Nanobody swaps against an allene oxide cyclase barrel-like domain

The nanobody covered a patch of strands and neighbouring loops on a bacterial allene oxide cyclase barrel-like domain-containing protein, where aromatic and aliphatic side chains lay beside acidic ones. Every structure and outcome here came from prediction, and binding was never measured.

Target sequence: MRTSHLVATATLALGLVAGTGGTAWAGGVERFTLPDEQFPVDNPCTGASTLLTLTDQQLLVREAEDGNGAFHITQHVAADWHTEDGFSGRFRDNFGVTDADPGTFTDFVLHQQVRFVGRNASGRVAKFRGSYVVRQTPDGPRAQVEFEEATCVGR

Starting nanobody, numbered sequentially along the chain: QVQLVESGGGLVQAGGSLTLSCVASGRLFSLYSMGWFRQAPGKEREFVAAINAGGTSTNYADSVKGRFTISRDDAKNTVYLQMNSLKPEETAVYYCAASRTFEASDDEDDYDYWGQGTQVTVSS

Computed backbone of the complex, before any changes:
């Protein structure tokens, strides 16, 4: 009876995924809220270093099985950000992974290149570009960003 | 959506040991924190143990500290509860639960998905 994890695996393809009776069940979206993060950045609009804070980081993950039995995982990340020196904006990105290993987060390859575009009260625009990854840490999954370049545009 | 199936329950003598297992569906197991709760007949469901996403932080009810151990194996989509030195008052249905908070929470309201439960009976 309690080999039901094997049955659940097969049933995931059939009955537990009751959505095998309906293609509309092709995998729901799971929403995770990642912890706030802070990173130092050099602000090109001010010429000084400041702290950039990510808040309300949302990781949305969708699993789907295709007609060949392969699993696809797509990820959407969204966050608000602001700097101590008064710039703010919204960041969004999408990632896709095929055939991720079951049960391990490290097979989620979140996309490496991101842009944080935002403005301050006077209308100056800062663009921060870098790499973004979500990794397991002793405190659970955490975002890490390494900023590579930044530009200042507009007024 | 994750589905959880517990196993390993049964009858055991007081002072004995038992290992519970909970297998999760899907490929997102490593993103969930996991917990064990129990409910004795006529009582409220209560927290037993939890483990965070990533497996490095644990939380235990005071009544089980030192006797119960929670662990996880992300490659097998499985969380375990090792129960040693069992007492008759630990007779209950034990439930596995998963949370999207990443944390080893003792608050059942933080848990989004629940198993059907497995009966543990500790005889004197």
């Amino acid at each position: 009876m309690r080999t039901s994890h094997l049955v659940a695996t097969a049933t995931l393809a059939l009955g537990l995924v009751a959505g095998t009776g309906g293609t509309a069940w092709a995998g729901g979206v799971e929403r995770f809220t990642l912890p706030d993060e802070q990173f130092p950045v050099d602000n090109p609009c001010t010429g000084a270093s400041t702290l950039l804070t990510l808040t309300d980081q949302q990781l949305l993950v969708r699993e789907a099985e295709d007609g060949n039995g392969a699993f696809h995982i797509t990820q959407h990340v969204a966050a608000d950000w602001h700097t101590e020196d008064g710039f703010s904006g919204r960041f969004r990105d999408n990632f896709g992974v095929t055939d991720a290993d079951p049960g391990t987060f490290t097979d989620f390859v979140l996309h490496q290149q991101v842009r944080f575009v935002g403005r301050n009260a006077s209308g100056r625009v800062a663009k921060f570009r870098g790499s973004y990854v979500v990794r397991q840490t002793p405190d659970g999954p955490r975002a890490q960003v390494e900023f590579e370049e930044a530009t200042c545009v507009g007024r | 959506q994750v589905q959880l199936v517990e196993s390993g329950g049964g009858l055991v003598q007081a002072g004995g040991s038992l290992t519970l297992s909970c297998v999760a569906s899907g490929r997102l197991f490593s993103l969930y924190s996991m917990g064990w709760f129990r409910q004795a007949p006529g009582k409220e469901r209560e927290f037993v143990a939890a483990i965070n996403a990533g497996g490095t932080s644990t939380n235990y009810a005071d009544s089980v500290k030192g006797r119960f151990t929670i662990s996880r194996d992300d490659a097998k989509n499985t969380v375990y509860l090792q129960m040693n030195s069992l007492k008759p008052e630990e007779t209950a249905v034990y439930y596995c639960a998963a949370s999207r908070t990443f944390e080893a929470s003792d608050d059942e309201d933080d848990y989004d998905y629940w198993g059907q439960g497995t009966q543990v009976t500790v005889s004197s």

The first mutant, L31V with R100Q, was predicted to be severely damaging. In the starting design, CDR1 Leu31 had packed against the target's Phe32, Phe108 and Pro141, while CDR3 Arg100 lay on Phe32 and hydrogen-bonded to the target's Arg31 backbone. The mutant could not be placed reliably, and either the shorter hydrophobe or the lost charge could have been responsible.

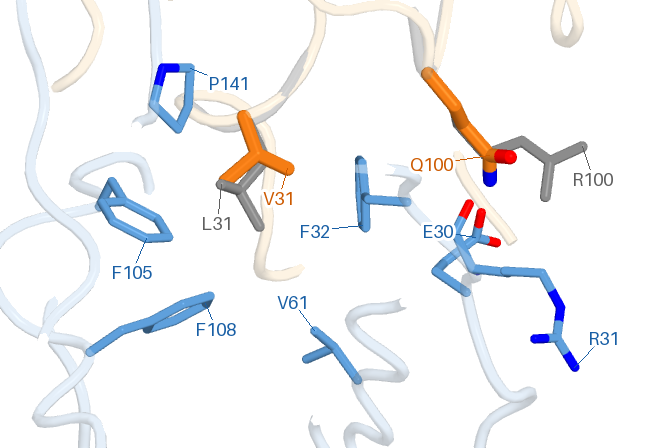
L31V and R100Q overlaid on the earlier pose near target Glu30, Phe32 and Phe108, with old side chains gray, new ones orange and target residues blue. Only one of the repeated predictions is pictured each time, with dashes for its possible hydrogen bonds; the discussion ignores those that don't recur across predictions.

Pairing A53G with T56V in CDR2 gave what was expected to be a weaker binder. Gly53 gave up alanine's packing on the target's Pro141. Val56 still rested against Pro138 but lacked the hydroxyl to bond with its backbone. The nanobody shifted, also losing hydrogen bonds from its Gln1 and Arg100.

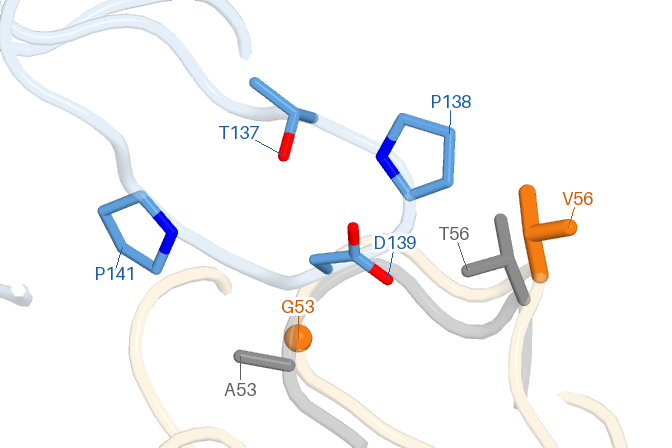
A53G and T56V beside target Pro138, Asp139 and Pro141.

L31H alone was predicted to be highly damaging. No convincing pose remained, suggesting that a polar imidazole was a poor substitute for leucine among the target's Phe32, Phe108 and Pro141.

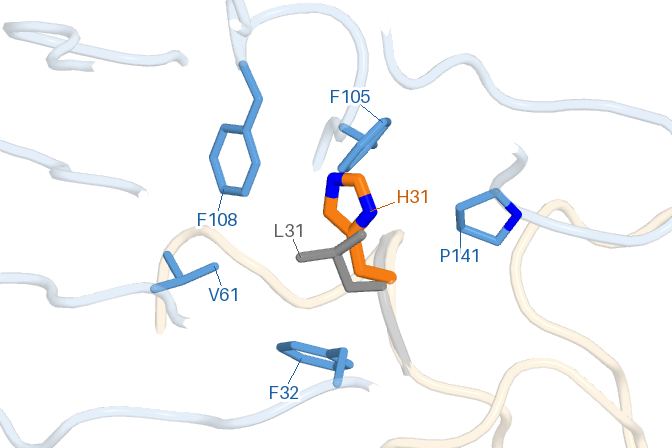
L31H overlaid on the earlier pose near target Phe32, Phe108 and Pro141.

L31F with F102M was predicted to be advantageous and became the running best. Phe31 kept the target's Phe32 and Phe108 and, in a shifted pose, exchanged Pro141 for Leu59, Val61 and Gln75. In CDR3, Met102 retained the old ring's contacts with target Phe32, Leu34 and Pro141 and added Phe108. The binder's Arg100 now made a backbone-to-backbone hydrogen bond with target Thr33. A larger ring beside a flexible methionine may have filled this hydrophobic surface better, though neither swap was tested alone.

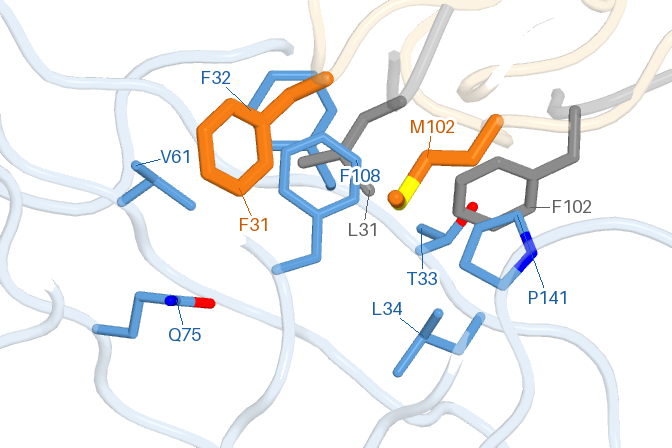
L31F and F102M among target Phe32, Leu34, Val61 and Phe108.

The mutant combining G26E, Y32N, A53L and R100I was expected to be a much weaker binder and had no dependable pose. The target's Glu30 had accepted a hydrogen bond from binder Tyr32 and formed a salt bridge with Arg100, which isoleucine could not replace. Glu26 also added negative charge near target Glu63, and Leu53 added bulk where alanine had met Pro141. Any of these could have contributed.

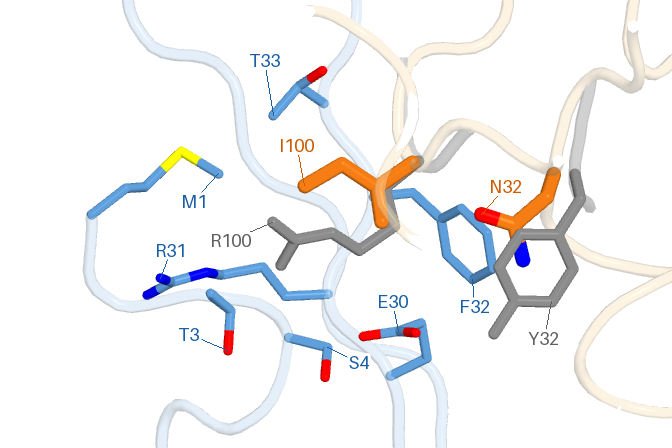
R100I and Y32N overlaid on the earlier pose near target Glu30, Arg31 and Phe32.

Together, N52P, G54L, R100K and Y113T were predicted to be advantageous, and this mutant took over as the running best. In CDR2, Pro52 packed on the target's Asp139 and Leu54 on Gln136 and Pro141, where asparagine and glycine had only grazed the surface. Lys100 preserved the salt bridge to target Glu30, although Thr113 lost tyrosine's hydrogen bond to it. As the pose adjusted, binder Thr56 and Ser57 made backbone hydrogen bonds to target Pro138. A snugger CDR2 plausibly helped, but the credit belonged to the set.

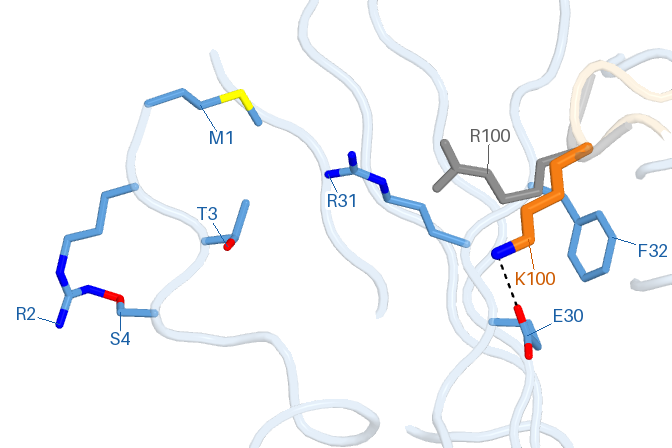
R100K beside target Glu30, Arg31 and Phe32.

R27I in CDR1 was predicted to be very damaging. Arginine had lain along the target's Glu63 and Phe71 and formed a salt bridge with Glu65, whereas isoleucine merely brushed Thr20. The nanobody moved, and its Pro52 and Leu54 lost their packing on Asp139 and Gln136. The long, positive side chain had probably helped orient it at this acidic edge.

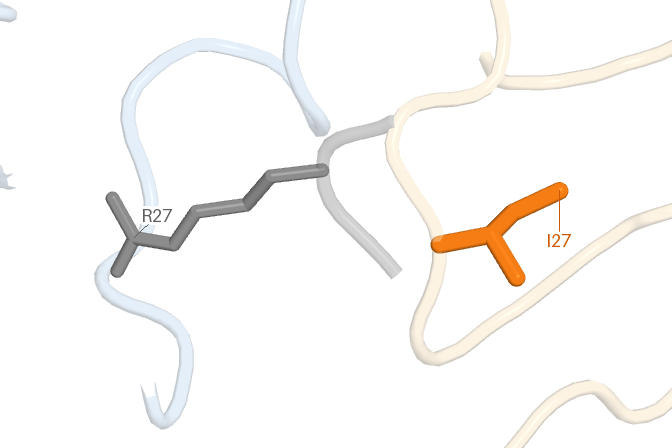
R27I with the old binder overlaid on the new pose and no target residues drawn.

With L28Y, the nanobody was expected to be a far weaker binder. CDR1 Leu28 had fitted against the target's Glu30 and Val61, and tyrosine left the pose uncertain, perhaps because its rigid ring needed more room.

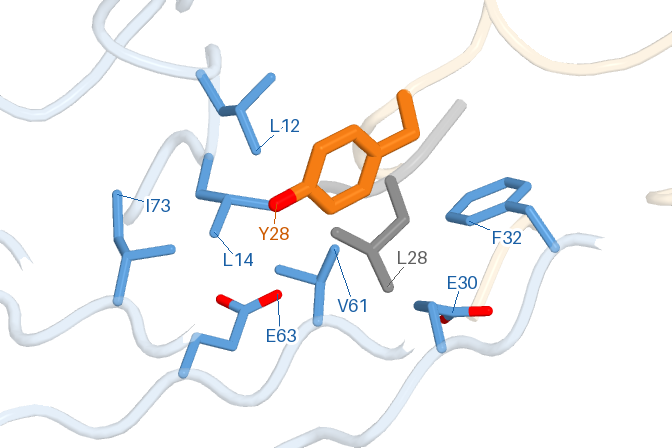
L28Y near target Glu30, Phe32, Val61 and Glu63.

P52N, which restored the starting residue, was predicted to be strongly damaging. Proline had packed on the target's Asp139, but the mutant had no trustworthy pose. Asparagine had served in earlier designs, so the reworked CDR2 may have come to depend on proline's constrained backbone.

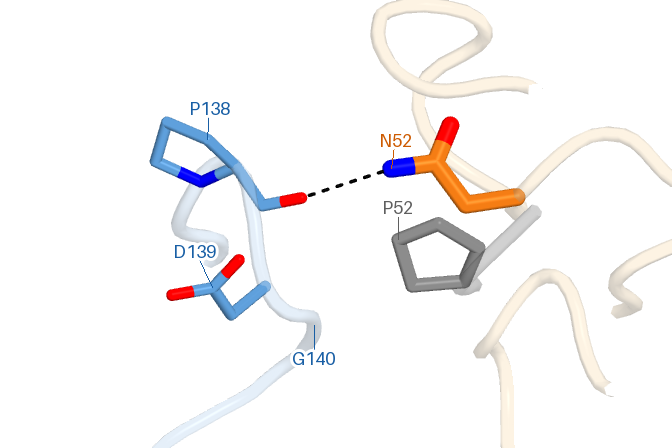
P52N beside target Pro138, Asp139 and Gly140.

P52H was also expected to be a much weaker binder. Histidine still packed on the target's Asp139, so the contacts did not explain the loss. Loop shape again seemed a plausible cause.

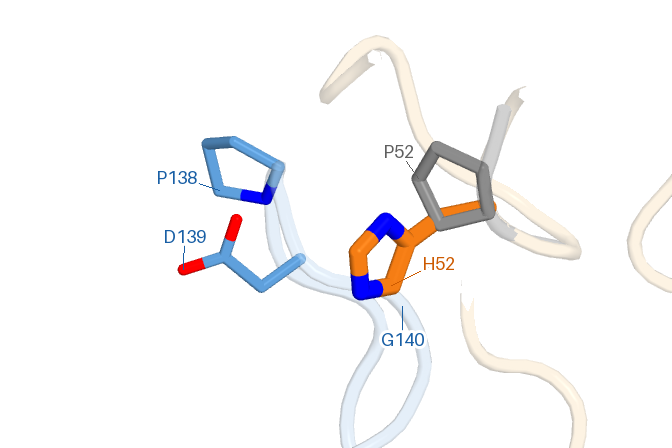
P52H beside target Pro138, Asp139 and Gly140.

Combining S30I and F31P was predicted to be severely damaging, and no reliable complex emerged. Binder Ser30 had only skimmed the target's Pro102 and Gly103, while Phe31 had packed broadly on Phe32, Leu59, Val61, Ile73, Gln75 and Pro102. Proline would remove that ring and could distort CDR1, although Ile30 may have contributed.

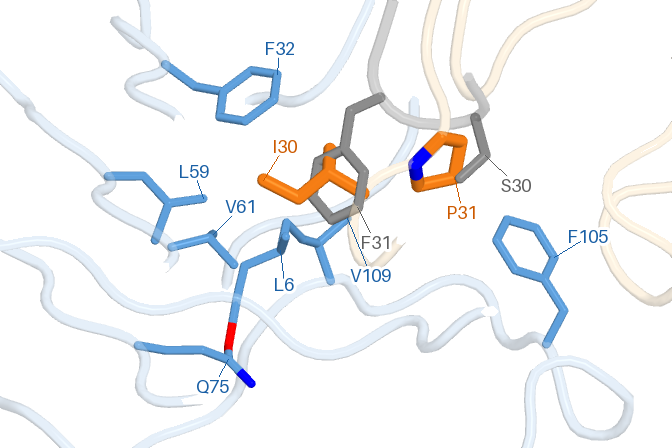
S30I and F31P near target Phe32, Val61 and Phe105.

S30R was predicted to be tolerated, with no clear change, and was not carried forward. Arginine reached further than serine, hydrogen-bonding to the target's Pro102 backbone and packing on Pro102 and Phe105. The extra contact at this peripheral loop brought no evident gain.

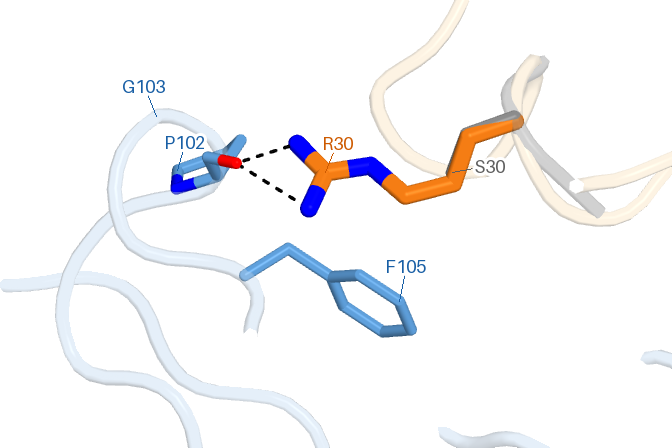
S30R beside target Pro102, Gly103 and Phe105.

The mutant carrying S30F, F31K, T56D and S57R was expected to be a far weaker binder, and its placement was unresolved. Besides adding bulk at binder position 30, it put a charge in place of the hydrophobic Phe31. Asp56 brought an acid near the target's Asp139, and Arg57 removed the serine that had hydrogen-bonded to that residue. These effects could not be separated.

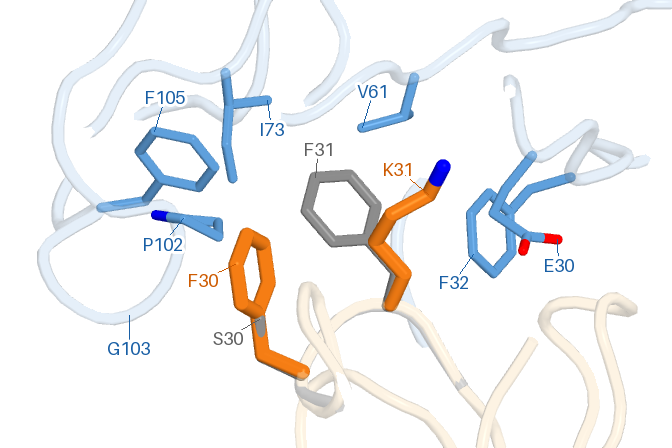
S30F and F31K overlaid on the earlier pose near target Phe32, Val61 and Pro102.

T101R in CDR3 was predicted to be advantageous and became the running best. Like threonine, arginine made only glancing contact with the target's Thr33. Its neighbour Met102, however, gained a backbone-to-backbone hydrogen bond with Thr33 and packing on Leu34, suggesting an indirect benefit through the seating of the loop.

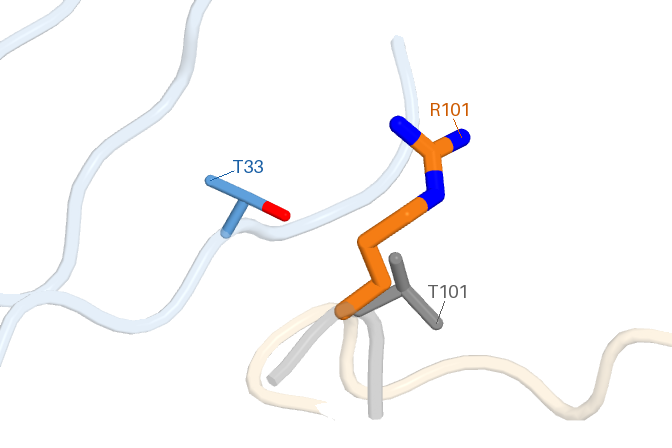
T101R beside target Thr33.

F31L, S57G, K100R and E103S together were predicted to be highly damaging, leaving no credible pose. Leu31 and Arg100 were starting residues, but here they came with the loss of the Ser57 side chain, which had bonded to target Asp139, and of Glu103, which had packed on target Pro35. No single swap could be blamed.

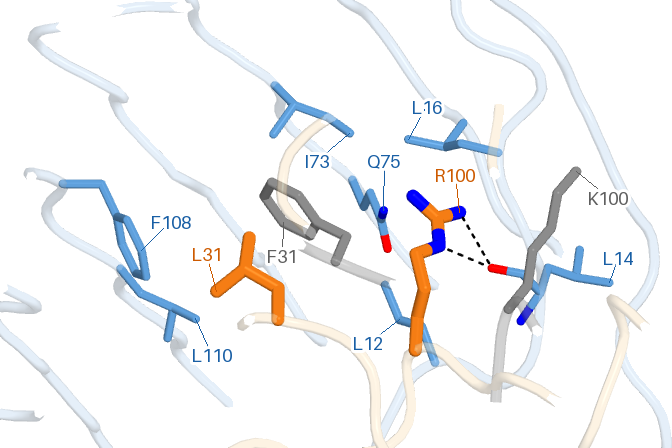
F31L and K100R near target Ile73, Gln75 and Phe108.

The best design overall carried L31F, N52P, G54L, R100K, T101R, F102M and Y113T. It had a confidently modelled interface and was expected to be a much stronger binder than the start.

Final nanobody: QVQLVESGGGLVQAGGSLTLSCVASGRLFSFYSMGWFRQAPGKEREFVAAIPALGTSTNYADSVKGRFTISRDDAKNTVYLQMNSLKPEETAVYYCAASKRMEASDDEDDYDTWGQGTQVTVSS

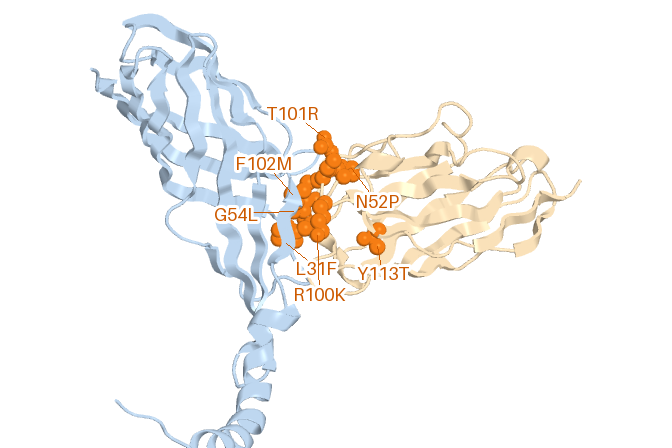
The whole final complex, with the target pale blue, the binder pale orange and side chains differing from the start as orange spheres.

On this target, the predictions favored hydrophobic cover for Phe32 and its neighbours Leu34, Leu59 and Val61, supplied by binder Leu28, Phe31, Tyr32 and Met102. They favored a positive side chain at binder position 100 facing target Glu30, arginine at 27 near Phe71 and the acidic edge, and arginine at 101, where CDR3 paired with the backbone of Thr33. Against the target's Gln136 to Pro141 stretch, the preferred CDR2 had proline at 52, leucine at 54 and small hydroxyl-bearing residues at 56 and 57, although only position 52 was tested alone. Binder position 30 had room for arginine. The clearest swaps to avoid were histidine at 31, tyrosine at 28, isoleucine at 27, and asparagine or histidine at 52 once CDR2 had been reworked.